# A helical minibinder against POP5

The target is POP5, a protein subunit of ribonucleases P and MRP, from the fungus Batrachochytrium dendrobatidis. The site combines its C-terminal helix, the neighbouring strands and loops, and a basic stretch at the N-terminus.

Target sequence: MVRFKNRYLLCEIIFENGKISESLNLYQILNAIKESLSTNFGVFGLGVLAISLQVKYFNPFTGLAIVRVNRDYMRLVWACVSLITAINKRICMVKVVHVGGTIKLVQSQAIKYNQTIISKLRSDLVLSGN

Starting binder, 92 residues: SEEAEEELREIEEDMEELEELKEENKEFNEDVLEDLEEVAEKAGANKKEIQAQISIAKKLIKGTEELIEEIEEELEEELEELEEEIEEEEEG

Predicted complex (target, then binder):
């Protein structure tokens, strides 16, 4: 038996004016992707993808999300996330930063990205506290 | 199959690497938290904005820990599925 091969999209969600949306959760991200599928590709697109489409991770403070999807539909989901213009009535854009065939590759880049942001915030706070 | 056994080895290697990443991230987070505690102590009376930013940093740290946990769960699920596949091949 052969396992399905998955693709993982590391997505950065950038809200208008760089504002952090602390109340946003991963189910709202998933629903936004499903709405983009339905709007741009119709009910057929939604039915085909709903089985394999998952949001595995979302941090509202970095705007990073990891989206898992079957390899065969990766390009469709990439298009759908790129067409998102608002989530929960807040204007945003979604940029696919990395694509990986294993969660490990995406994990390393997401952790590095998070640590870079944390380090910048630490540096700013240390300098301000002086 | 030979393909399934190769995938099993790769998952086991990934789990070992994940453990190393967990320890490295723990050290990074502890180092950051020590600096933030010092900033909070030195901020004194003018600290409300600084403490809000420290709270954000702590939420970012927690978010990274949750990411590592999710990856561990995914690898464990892949391992279980693959072990079941191998057992079915050996029985069949």
């Amino acid at each position: 038996m052969v396992r399905f091969k998955n693709r993982y999209l590391l997505c950065e969600i950038i809200f208008e004016n760089g504002k952090i949306s602390e109340s946003l959760n991963l189910y709202q991200i998933l629903n936004a992707i499903k709405e983009s599928l339905s709007t741009n590709f119709g009910v057929f697109g939604l039915g085909v993808l709903a089985i394999s489409l998952q949001v595995k991770y979302f941090n509202p403070f970095t705007g990073l999300a990891i989206v898992r999807v079957n390899r065969d539909y990766m390009r469709l989901v990439w298009a759908c996330v790129s067409l998102i213009t608002a989530i929960n009535k807040r204007i945003c854009m979604v940029k696919v930063v990395h694509v990986g065939g294993t969660i490990k590759l995406v994990q390393s880049q997401a952790i590095k990205y998070n640590q870079t942001i944390i380090s910048k915030l630490r540096s700013d706070l240390v300098l301000s506290g002086n | 199959s030979e393909e399934a056994e190769e995938e099993l080895r790769e998952i086991e290697e990934d789990m070992e690497e994940l453990e190393e990443l967990k320890e490295e991230n723990k050290e990074f987070n502890e180092d950051v938290l020590e600096d933030l505690e010092e900033v909070a102590e030195k901020a004194g009376a003018n600290k409300k904005e600084i403490q809000a930013q420290i709270s954000i940093a702590k939420k970012l740290i927690k978010g990274t820990e949750e990411l590592i946990e999710e990856i561990e769960e995914e690898l464990e699920e892949e391992l279980e599925e693959l072990e079941e596949e191998i057992e079915e091949e050996e029985e069949g």

Every structure and every effect on binding described here comes from computation, not from experiment.

The binder has two helices. Helix 1 follows the target helix from K104 to V126, while helix 2 lies against both that helix and the surface around target K56, Y57 and F61. Each round edits the current lead, initially the starting design, and is compared with it. Edited positions always belong to the binder.

## The target's C-terminal helix and the binder's tail

In round 1, F28I+I54V gives a far poorer predicted binder, which cannot be placed reliably on the target. Binder F28, in helix 1, rests against target Q115 and I118, whereas I54, in helix 2, only grazes target L125. Loss of the broad aromatic face is the likelier cause, although neither edit is tested alone.

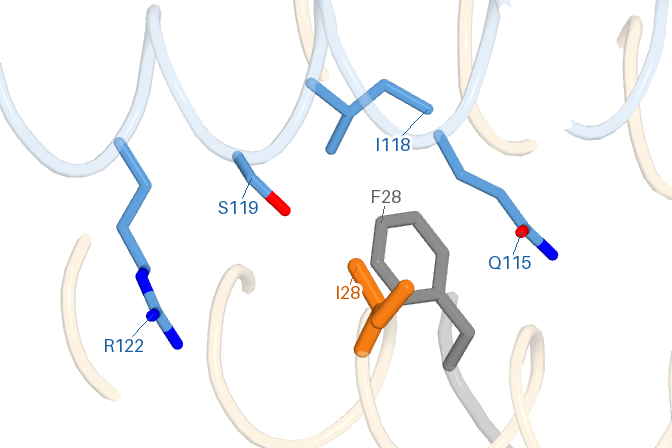
F28I beside target Q115, I118, S119 and R122, with the old side chain gray, the new one orange and target residues blue. Throughout, dashed lines are the polar contacts of just the one model drawn; some don't hold up in repeat predictions, and the text doesn't count them.

Round 2, E7D+D31E+I50S+Q53N, comes out far behind in the prediction, with no dependable binding mode. In the current lead, E7 forms a salt bridge with target R3, Q53 lies against target L125, and D31 and I50 brush target R122 and L125, respectively. The three shortened side chains may no longer reach their partners.

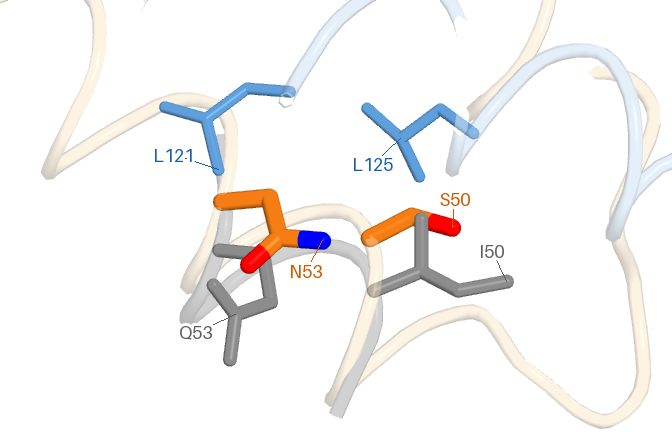
Q53N and I50S near target L121 and L125.

I86M, in round 3, leaves the prediction essentially unchanged and is not kept. Neither side chain makes a lasting target contact from the tail of helix 2, and a new contact between binder I56 and target L121 brings no evident benefit.

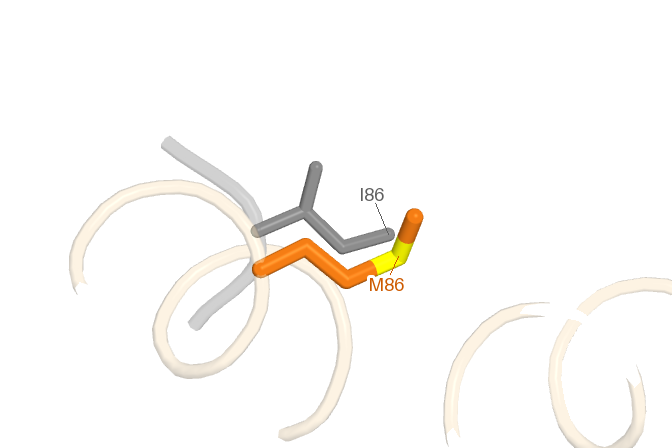
I86M, with no target residue close enough to draw.

Round 4 tries L21F+D31G, a poorer predicted binder whose placement is uncertain. Both helix 1 positions start at the margin, L21 near target Q107 and S108, and D31 near target R122. The ring may fit badly, or the flexible glycine may weaken the helix.

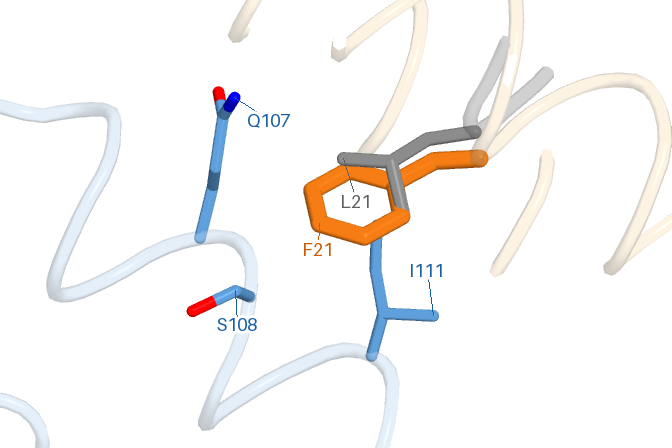
L21F near target Q107, S108 and I111.

With I71A alone, round 5 comes out ahead in the prediction and becomes the current lead. In helix 2, I71 lies against target Q107, while the smaller alanine meets both Q107 and I103. Binder L21, T64 and E74 also gain packing against target I111, N114 and Y8, respectively. Removing bulk probably lets the helix settle closer.

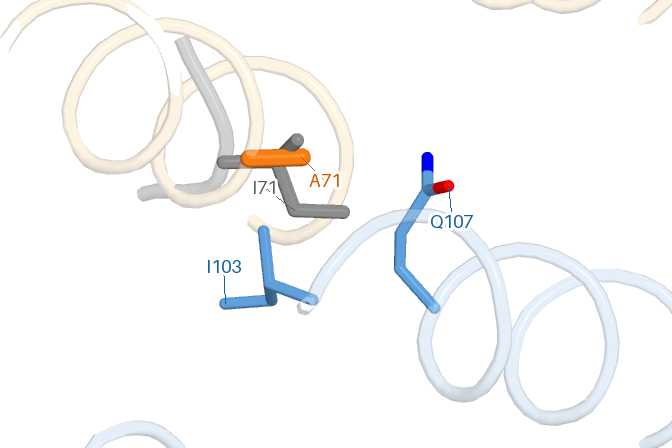
I71A beside target I103 and Q107.

## The central face and its charged borders

Round 6, I68F+E74D, finishes about level with the current lead and is set aside. Phenylalanine covers target I111 as isoleucine does, and aspartate retains the hydrogen bond to target Y8 and the salt bridges to K56 and R68. Both swaps preserve the local chemistry, although binder L21 loses its packing against target S108 and I111.

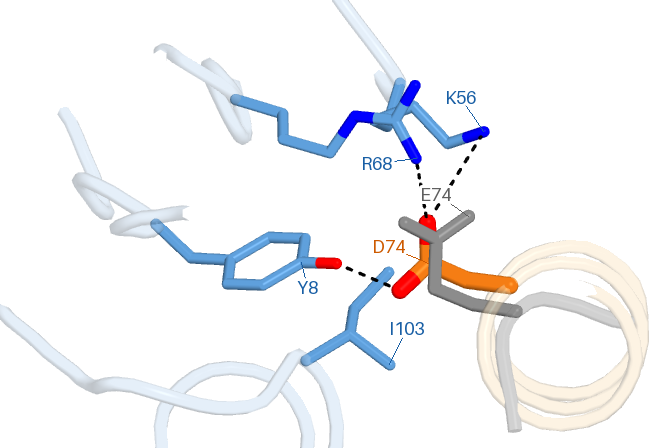
E74D among target Y8, K56, R68 and I103.

F28H+I54M+E81W+E84Y makes round 7 a far poorer predicted binder, without a reliable pose. Of the four original residues, only F28 has substantial contacts. Histidine is smaller and more polar, so it may cover target I118 poorly. That reading agrees with round 1, but the accompanying edits could contribute.

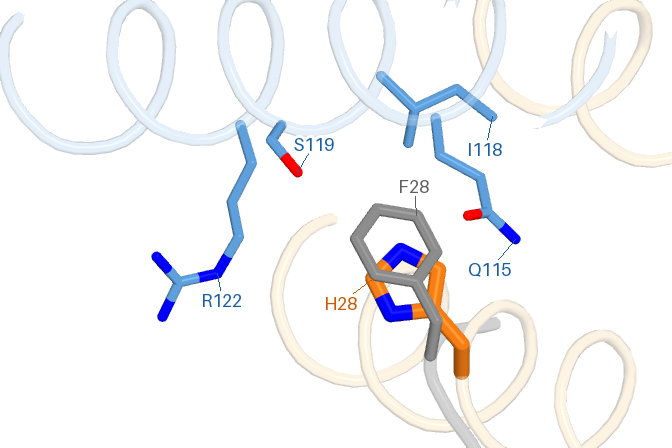
F28H beside target Q115, I118, S119 and R122.

In round 8, E81D makes no appreciable difference to the prediction and is dropped. Either acid, late in helix 2, only skims target R3. Gains elsewhere, including a salt bridge from binder D14 to target K104, do not shift the outcome.

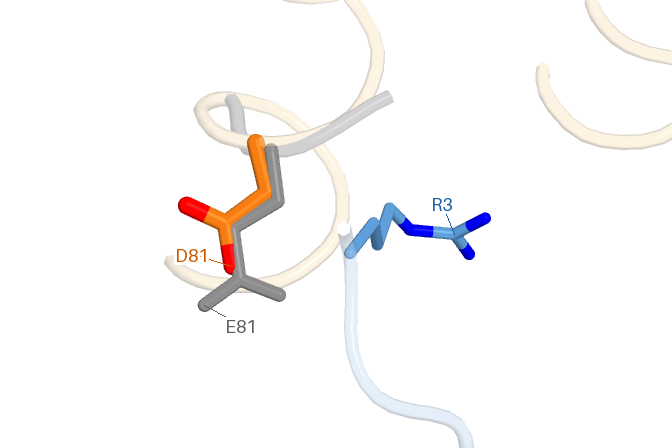
E81D near target R3.

Round 9 combines E7R+F28V+L67I+E81R and falls far behind in the prediction. No convincing complex emerges. The arginines bring positive charge toward target R3 and K5, which pair with E7 in the current lead. Valine removes the ring at 28, and isoleucine reshapes the side chain that fits among target Y57, A110 and I111. Repulsion and poorer packing are both plausible.

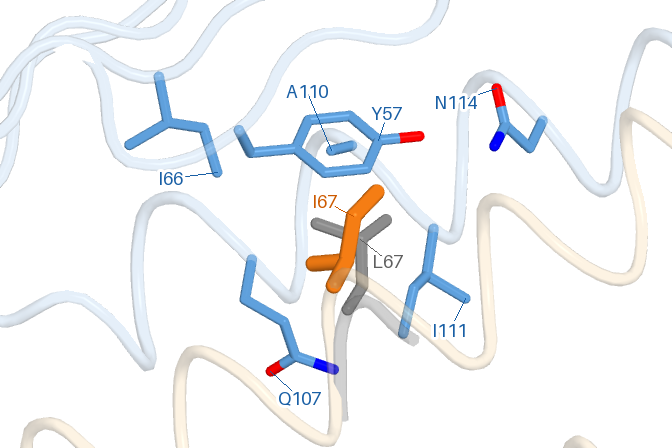
L67I among target Y57, I66, Q107, A110, I111 and N114.

Round 10, D14L+E17L+I56L+G63A, is a far poorer predicted binder, though it retains a defined pose. L56 now rests against target L121 and A63 against target N59. However, leucines replace both acids beside target K104, removing the E17 salt bridge, and binder D31 loses its bridge to target R122. The lost charge pairing may outweigh the added packing.

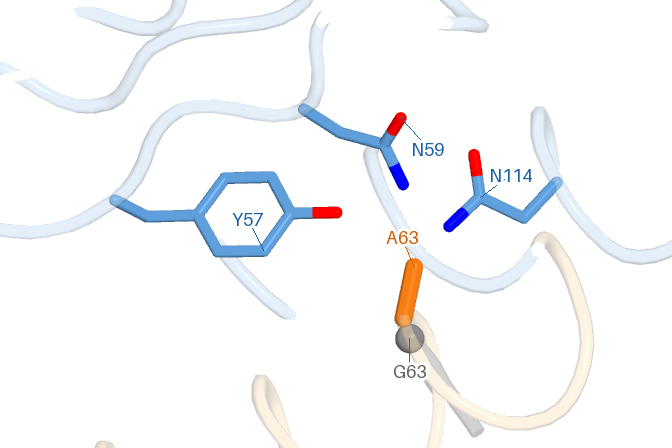
G63A beside target Y57, N59 and N114.

The prediction hardly moves for E88L in round 11, so the current lead stands. Near the binder's C-terminus, neither glutamate nor leucine engages the target consistently.

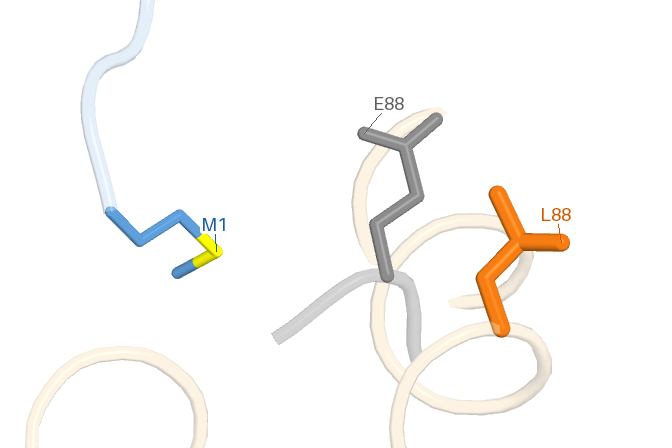
E88L with target M1.

In round 12, D14E+E17Y+L67R+A71Q comes out far behind in the prediction and has no trustworthy placement. Tyrosine cannot reproduce the E17 salt bridge to target K104, and arginine puts a charge where L67 meets a largely nonpolar target surface. Glutamine restores bulk at 71, where trimming helped. Any of these could be responsible.

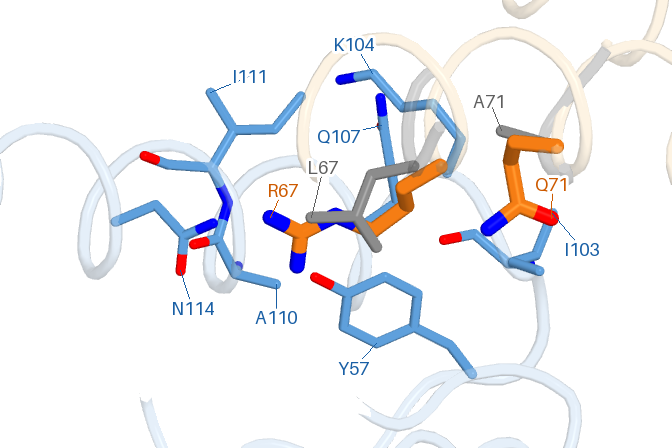
L67R and A71Q, laid onto the earlier design's pose, with target Y57, I103, K104, Q107, A110, I111 and N114.

Round 13, D35Y+L67T, yields a far poorer predicted binder with an unresolved pose. The first edit removes the helix 1 acid that pairs with target R122. The second offers a shorter, more polar side chain to target Y57, A110 and I111. Their effects cannot be separated.

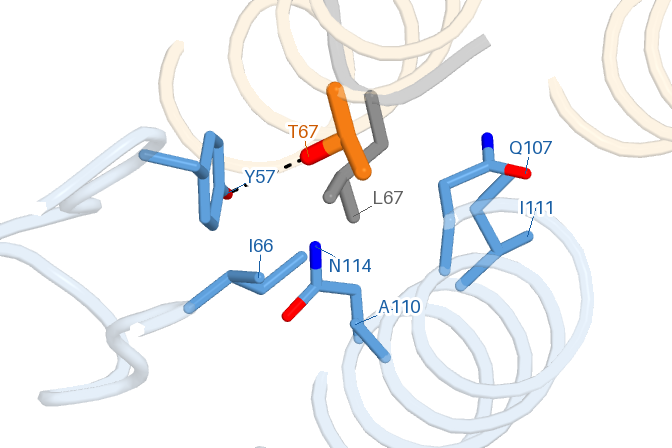
L67T among target Y57, I66, Q107, A110, I111 and N114.

## Along binder helix 2

K59H+E70I, in round 14, is a better predicted binder and takes over as the current lead. Histidine keeps the contact with target F61 but gives up lysine's salt bridge to target E22. Isoleucine likewise forfeits a bridge to target K56. Binder L60 trades its contact with target F61 for a backbone hydrogen bond to N114, and binder T64 gains packing against target I111. The helix may sit more favorably, but the contacts do not clearly explain the gain.

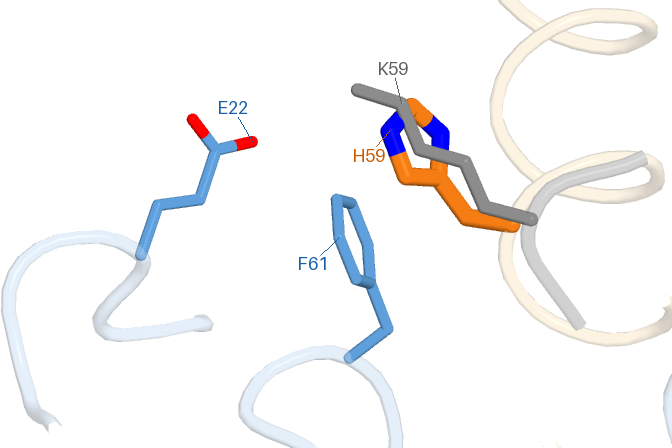
K59H with target E22 and F61.

Round 15, K47E+G63S+T64N+I68F, comes out ahead in the prediction, and all four edits are carried forward. Where glycine made only glancing contact, S63 hydrogen-bonds to target Y57 and N59. N64 keeps threonine's packing against target I111 and N114 and adds a hydrogen bond to the latter. F68 still covers target I111, and position 47, in the binder's loop, remains without a stable contact. The new polar pairings are a plausible source of the gain, though no edit is isolated.

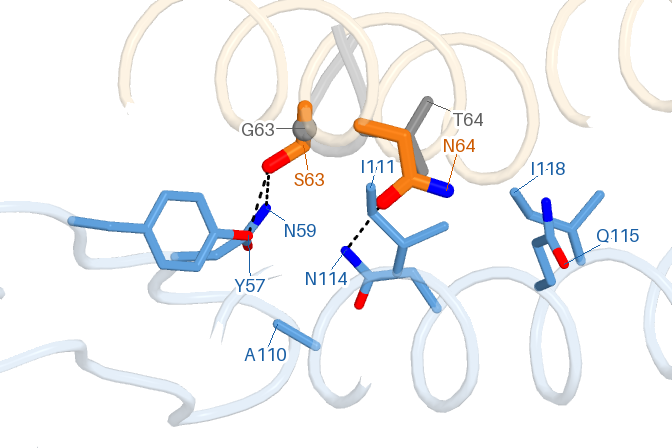
T64N and G63S with target Y57, N59, I111, N114 and their neighbours.

Round 16 introduces Q53K, which roughly ties with the current lead and is not adopted. Lysine keeps the contact with target L125 and also reaches L121, presumably through its hydrocarbon stem. Elsewhere, binder E78 loses its hydrogen bond to target Y8.

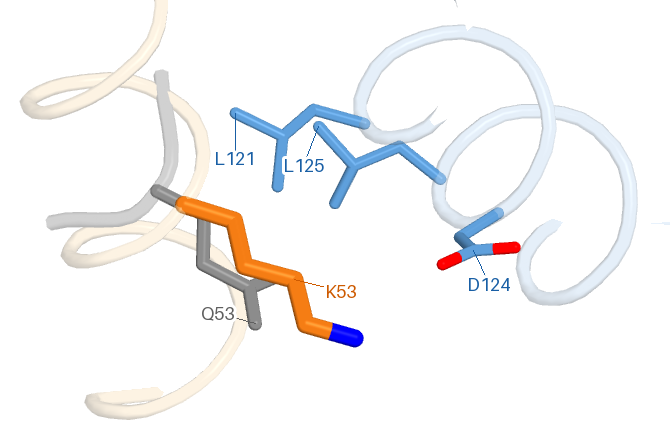
Q53K beside target L121, D124 and L125.

In round 17, E83L+E88A is neither a better nor a poorer predicted binder, and the current lead remains. Neither tail position holds a target contact before or after. The bond from binder E78 to target Y8 again disappears without evident cost.

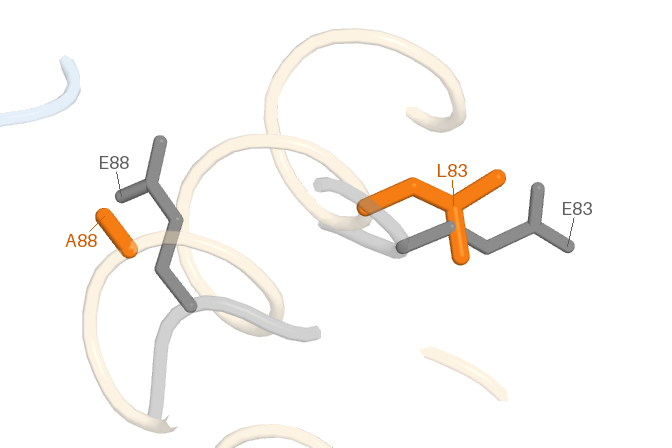
E88A and E83L, with no target residue close enough to draw.

## The interface as a whole

The best design is that of round 15, a far better predicted binder than the start, with a confidently modelled interface. It carries K47E+K59H+G63S+T64N+I68F+E70I+I71A.

Final sequence: SEEAEEELREIEEDMEELEELKEENKEFNEDVLEDLEEVAEKAGANEKEIQAQISIAKHLIKSNEELFEIAEEELEEELEELEEEIEEEEEG

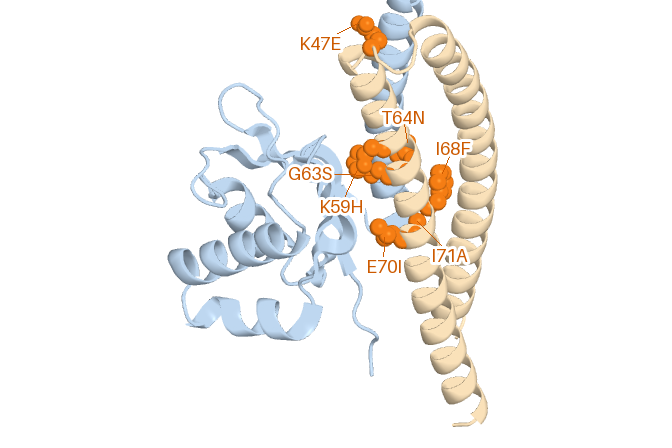
The final complex, with the target pale blue, the binder pale orange and side chains that differ from the start as orange spheres.

The predictions favor a nonpolar binder face along the target helix: F28, V32 and L60 around target I118, L67 against target Y57, A110 and I111, and isoleucine or phenylalanine at 68. They favor a small residue at 71, facing target I103 and Q107, where alanine gives the only gain traced to a single edit. Polar H59, S63 and N64 supply hydrogen bonds to target Y57, N59 and N114, although their support, like that for I70, comes from combined edits.

Around this core, the favored designs keep acids opposite the target's basic residues: binder E7 at R3 and K5, D14 and E17 at K104, D35 at R122, and either acid at 74 facing K56 and R68. The predictions argue against replacing F28 or L67, or removing the charge at 7, 17 or 35. Every such variant falls far behind, though always with other edits present. Changes confined to the binder's tail leave predicted binding about the same.